Engineer: The target is the flagellar biosynthesis regulator FlaF from Hyphomicrobiales, with this sequence: MIQVSYAEIESDSLVGSREREHQLLDQSIAMMDKALAEGPQSLAAVEAMHFTVRIWTHLLQDLAGTDNELPDDLRASLISIGIWILKEAESVRQGEGGSVEQIRDITMILRDGLQ

The starting minibinder is: MDKRFRLYVEAFEEAARLSGEDPEETAKEFVEIIAEVFGLSDEEVEELSEIIRERAKEVKEEIKEEESQ

Backbone model:
């Protein structure tokens, strides 16, 4: 069972928190691992892509916020990656050749870079 | 130019160089997603589209120049 604190899931105001972002990326990775074990057309894949889209929509809004303290070059890089993830996740949801594994792999790299 | 748009343009440049696709196709998809995520007005979408399309043409030429070296 995946456990994430209720406050962390519902709080969309925790802009810029590296620990919060790490935890959300951890959860998306765990959901994508389950999706890979069950197959790309499984319910687990549907749930993983839905969660991935939700967190990246919020992360993108935070990255472009005027009060975000990250360097502009890093913000631009993370936005470009987030846009790719949203596009790829939609392809998976539509059955149009998207790769859950590629999304998971990139997410792992991003999570590890936040440490 | 709007500070937000400078960030979007820089992010677009990175996306276009990493995608392996035609930068002008990347531009269309990029603006569409940005507009939806950030709730851009029709006027903001038109302004951003023009900027990104021009930048896409420049990126396409920059890539061709780099490949010919």
């Amino acid at each position: 069972m995946i456990q994430v604190s209720y406050a962390e899931i519902e709080s969309d105001s925790l802009v810029g928190s590296r620990e919060r972002e790490h935890q959300l990326l951890d959860q998306s990775i765990a959901m994508m691992d389950k999706a890979l074990a069950e197959g790309p057309q499984s319910l687990a894949a549907v749930e993983a892509m839905h969660f991935t889209v939700r967190i990246w929509t919020h992360l993108l809004q935070d990255l472009a916020g005027t009060d975000n303290e990250l360097p502009d070059d890093l913000r631009a890089s993370l936005i470009s990656i987030g846009i790719w993830i949203l596009k790829e996740a939609e392809s998976v949801r539509q059955g149009e050749g998207g790769s859950v594994e590629q999304i998971r792999d990139i997410t792992m790299i991003l999570r590890d870079g936040l440490q | 130019m709007d500070k937000r748009f400078r960030l979007y343009v820089e992010a677009f440049e990175e996306a276009a160089r990493l995608s392996g696709e035609d930068p002008e196709e990347t531009a269309k998809e990029f603006v569409e997603i940005i507009a939806e995520v950030f709730g851009l007005s029709d006027e903001e979408v038109e302004e951003l589209s023009e900027i990104i399309r021009e930048r896409a043409k420049e990126v396409k030429e920059e890539i061709k120049e780099e490949e010919s070296q």

Analyst: All structures here are model-generated, and the binding effects are predicted by scoring them rather than measured.

Engineer: What does L18A do in the binder's first helix?

Analyst: It is predicted to bind far better, and becomes the incumbent. L18 only grazes target S80, and A18 has no steady contact with the target. The leucine's bulk may hinder the fit, but the contacts do not explain so large a gain.

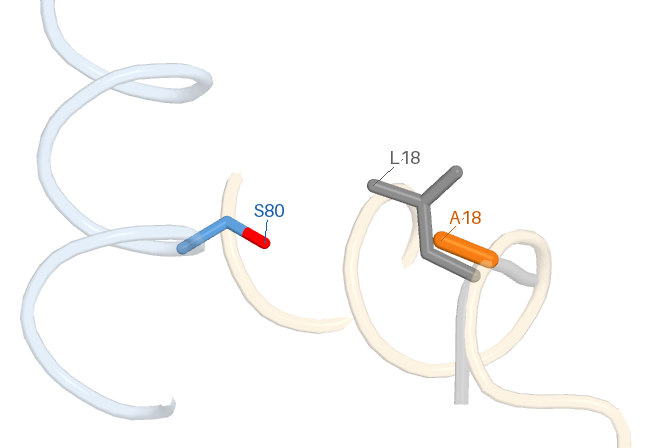
L18A near target S80, with the old side chain gray, the new one orange and target residues blue. Only one of the repeated predictions is pictured each time, with dashes for its possible hydrogen bonds; some don't hold up in repeat predictions, and the text doesn't count them.

Engineer: With A18 in place, what about L7A and E14L, both in helix 1?

Analyst: The pair is predicted to be highly damaging, and is dropped. In the incumbent, L7 nestles against target A64, R75, A76 and I79, while E14 touches and hydrogen-bonds to target S77. The variant cannot be placed reliably on FlaF. Shrinking L7 plausibly removes important nonpolar contact, though the two edits are not separated.

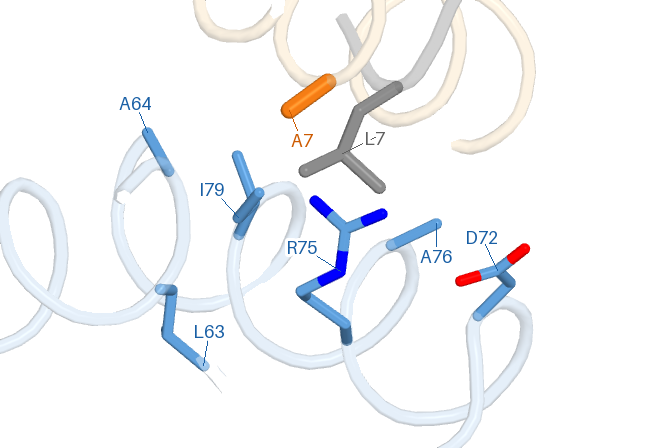
L7A amid target L63, A64, D72, R75, A76 and I79.

Engineer: How do E10R and A15L fare on that same helix?

Analyst: This variant is superior by the score, so both edits carry forward. E10 rests against target A76, whereas R10 lies against target D73 and forms a salt bridge with it. L15 keeps the alanine's backbone hydrogen bond to target S80 and adds hydrophobic contact with target I83 and W84. Either change could account for the gain, or both.

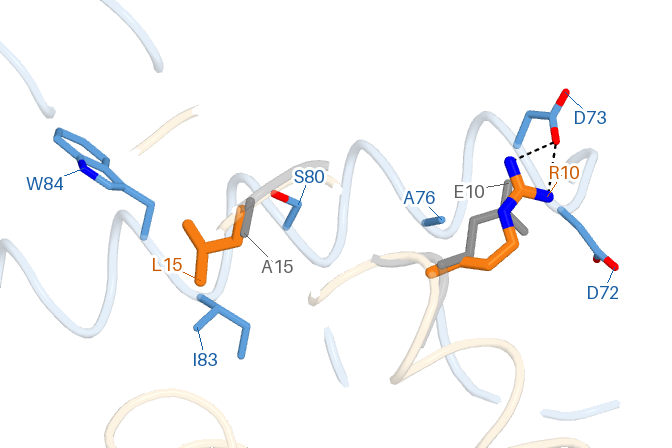
E10R and A15L with target D72, D73, A76, S80, I83 and W84.

Engineer: What happens with V37N, in helix 2?

Analyst: It is predicted to bind far worse, so valine stays. N37 retains the backbone hydrogen bond to target Q61 but gives up the valine's contact with target L60. Binder L7 also loses touch with target A64. A short polar amide is probably a poor partner for the target's leucine.

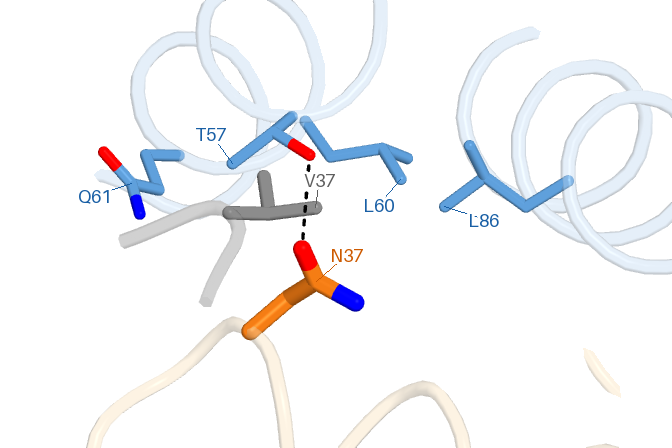
V37N beside target T57, L60, Q61 and L86.

Engineer: And A11V, back in helix 1?

Analyst: That is predicted to be strongly deleterious, and A11 is kept. The alanine's methyl group sits against A76, I79 and S80 on a target helix. With valine, no dependable binding arrangement emerges, which suggests there is too little room for a branched side chain.

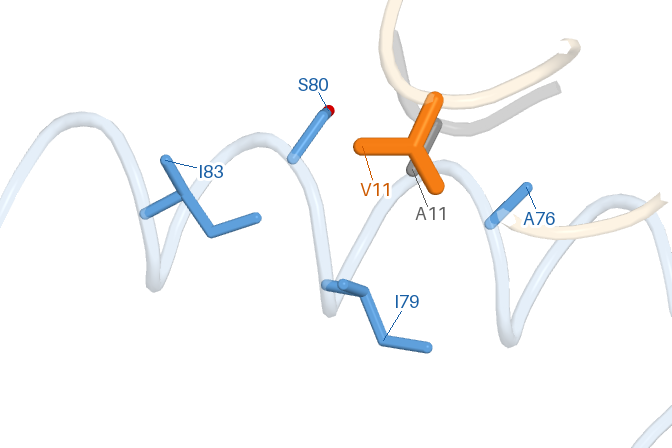
A11V facing target A76, I79, S80 and I83.

Engineer: What about R10E together with E66V?

Analyst: The variant is inferior by the score and is set aside. Binder position 10 trades its salt bridge with target D73 for contact with target A76. Position 66, in binder helix 3, has no lasting target contact with either side chain. The lost charge pairing is the likelier cause, although E66V could act indirectly.

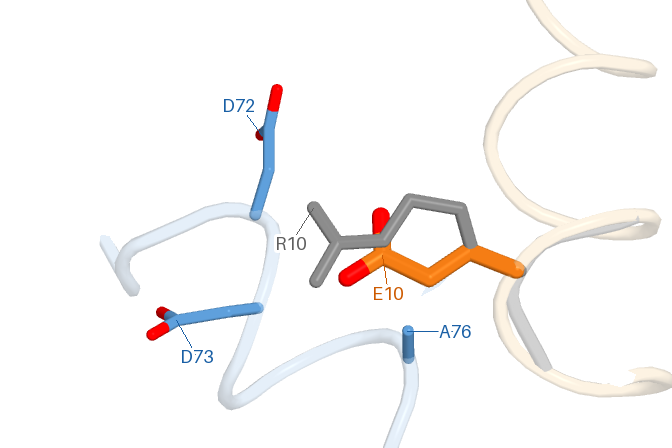
R10E near target D72, D73 and A76.

Engineer: How does R10Y compare with the incumbent?

Analyst: It is far inferior by the score, so R10 remains. Tyrosine only brushes target A76, and replaces neither the arginine's packing nor its salt bridge with target D73. An uncharged ring seems ill suited to this acidic spot, though the contacts do not explain why the penalty exceeds that of the glutamate variant.

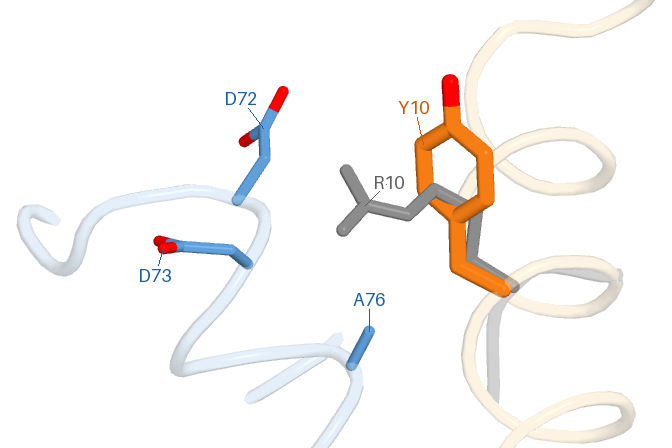
R10Y alongside target D72, D73 and A76.

Engineer: What does L15R do?

Analyst: It is predicted to be very damaging, and is not adopted. R15 keeps the backbone bond to target S80 and the contact with target W84, but loses target I83 and brings positive charge near target K87. The salt bridge from binder E21 to that lysine also disappears. Poorer hydrophobic coverage and charge repulsion probably both contribute.

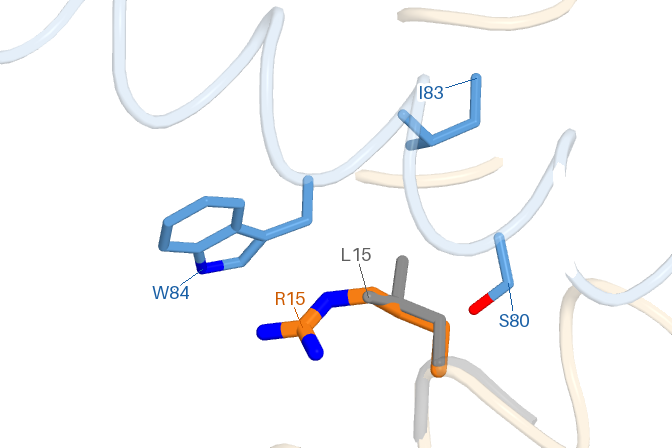
L15R with target S80, I83 and W84.

Engineer: And L15F combined with V37E?

Analyst: Together they are predicted to be neutral, so the incumbent stands. F15 makes the same contacts as leucine with target S80, I83 and W84. E37 leaves target L60 but keeps the backbone bond to target Q61, adding a hydrogen bond to target T57 and contact with target L86. Binder L7 loses target A64. Gains may offset losses, but neither edit can be called neutral alone.

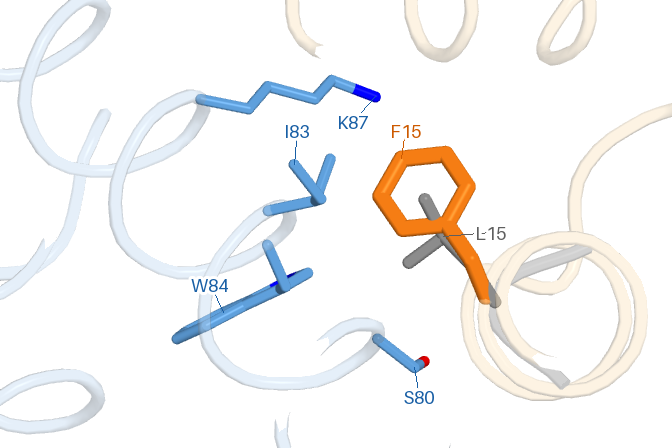
L15F next to target S80, I83, W84 and K87.

Engineer: How does L7W turn out?

Analyst: It is predicted to bind much worse, and leucine is retained. L7 fits among target A64, R75, A76 and I79, whereas the tryptophan variant has no trustworthy placement. Both side chains are hydrophobic, so the large, rigid ring is probably the wrong shape for this space.

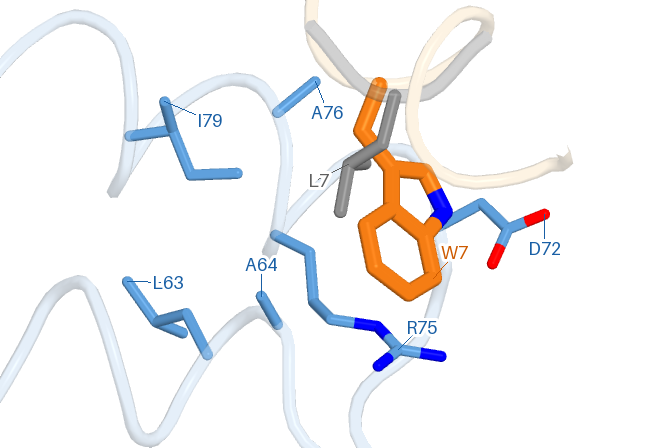
L7W among target L63, A64, D72, R75, A76 and I79.

Engineer: What about L7I paired with E14L?

Analyst: This pair is far inferior by the score, and neither edit is kept. I7 touches target D72 in place of all the leucine's partners. L14 lies against target A76 and S77 without the glutamate's hydrogen bond, and binder R10 stops packing against target D73. Isoleucine branches closer to the backbone, which may spoil the fit at position 7, but E14L could share the blame.

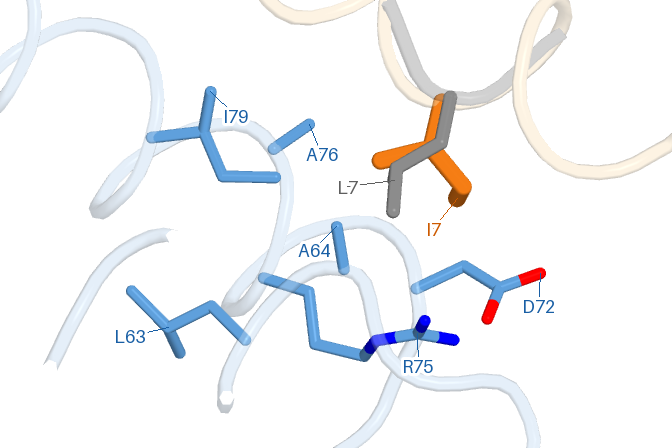
L7I with target L63, A64, D72, R75, A76 and I79.

Engineer: What is the result for R10K?

Analyst: It is predicted to be tolerated, about level with the incumbent, which keeps R10. Lysine preserves the packing and salt bridge with target D73 and also touches target A76. Positive charge on a flexible side chain appears to matter more than the particular end group.

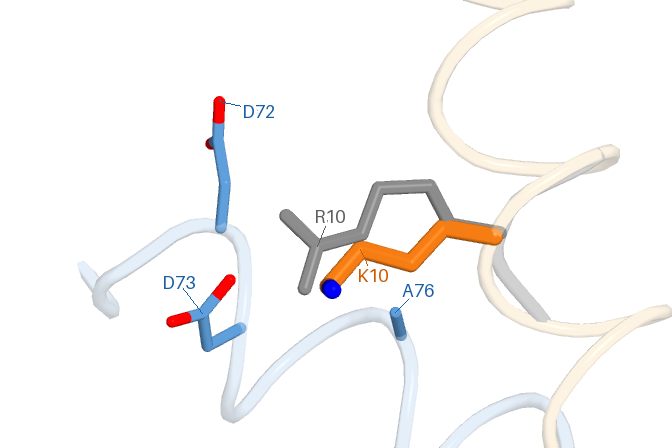
R10K beside target D72, D73 and A76.

Engineer: And A11T?

Analyst: It is predicted to be severely deleterious, so alanine stays. The close fit against target A76, I79 and S80 gives way to a complex too uncertain to interpret. Threonine is shaped much like valine, so crowding is again the likely reason, and a hydroxyl offers no rescue.

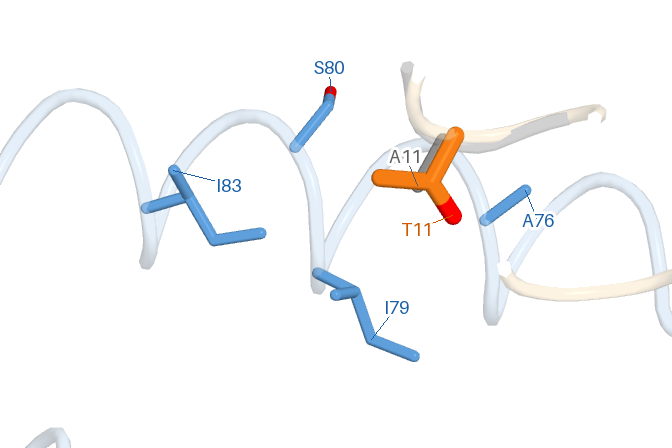
A11T opposite target A76, I79, S80 and I83.

Engineer: How does L15N fare?

Analyst: It is predicted to bind worse, and L15 remains. Asparagine keeps the backbone hydrogen bond to target S80 and adds a bond to that residue's backbone, but loses target I83 and W84. The extra polar bond apparently cannot make up for uncovering those hydrophobic side chains.

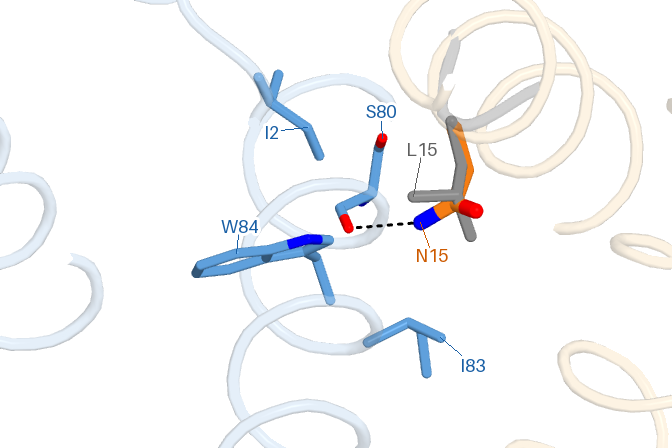
L15N with target I2, S80, I83 and W84, the old binder laid onto the new pose.

Engineer: What does A11L give?

Analyst: It is far inferior by the score and is discarded. Where alanine tucks against target A76, I79 and S80, leucine leaves the binder without a credible docking position. Its branch lies farther out than that of valine or threonine, so size itself looks like the shared problem.

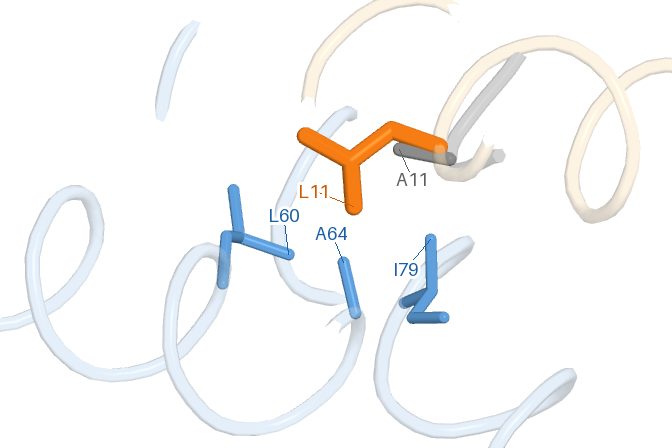
A11L with target L60, A64 and I79, the old binder superimposed on the new pose.

Engineer: What happens with E14I?

Analyst: It is predicted to be advantageous, and becomes the incumbent. I14 gives up the hydrogen bond to target S77 but still touches that residue, and now reaches target A76 and S80 too. This broader packing seems to outweigh both the missing bond and the loss of binder R10's packing against target D73. It also hints that the position 7 edits drove the losses in the E14L pairs, although leucine need not behave like isoleucine.

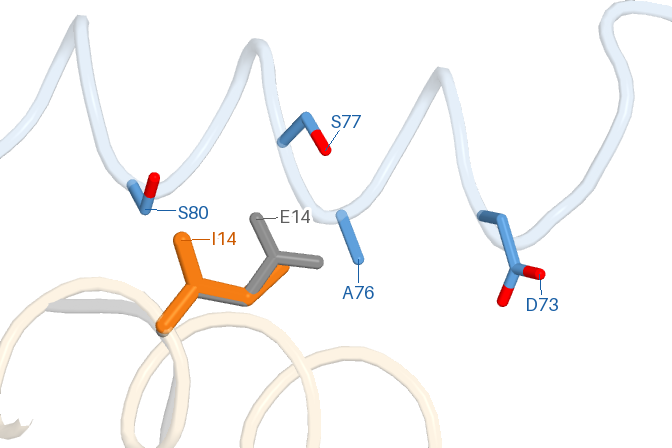
E14I near target D73, A76, S77 and S80.

Engineer: Which design is best overall?

Analyst: The one carrying E10R, E14I, A15L and L18A. It has a confidently modelled interface and is predicted to bind far better than the start: MDKRFRLYVRAFEILARASGEDPEETAKEFVEIIAEVFGLSDEEVEELSEIIRERAKEVKEEIKEEESQ

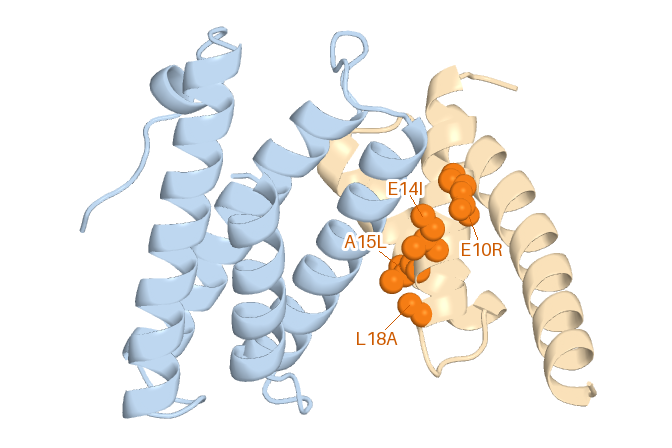
The whole final complex, with the target pale blue, the binder pale orange and side chains that differ from the start as orange spheres.

Engineer: So what does FlaF want from a binder?

Analyst: The predictions favor a closely fitted, mostly nonpolar face on binder helix 1. That means leucine at 7 against target A64, R75, A76 and I79, alanine at 11 where space appears tight, isoleucine at 14 across target A76, S77 and S80, and a sizeable hydrophobic residue at 15 over target I83 and W84. Alanine is preferred to leucine at 18. Arginine or lysine is favored at 10, near target D73, although that pairing is not among the final model's main contacts.

On binder helix 2, F30, I33 and I34 gather around target I83, while V37 and F38 cover target L60 and Q61. Binder E29 and the loop residue E21 form salt bridges with target K87. Of these binder positions only 37 is varied, so the others rest on modelled contacts alone.

The predictions argue against enlarging A11, replacing L7, putting glutamate or tyrosine at 10, placing arginine or asparagine at 15, and using asparagine at 37.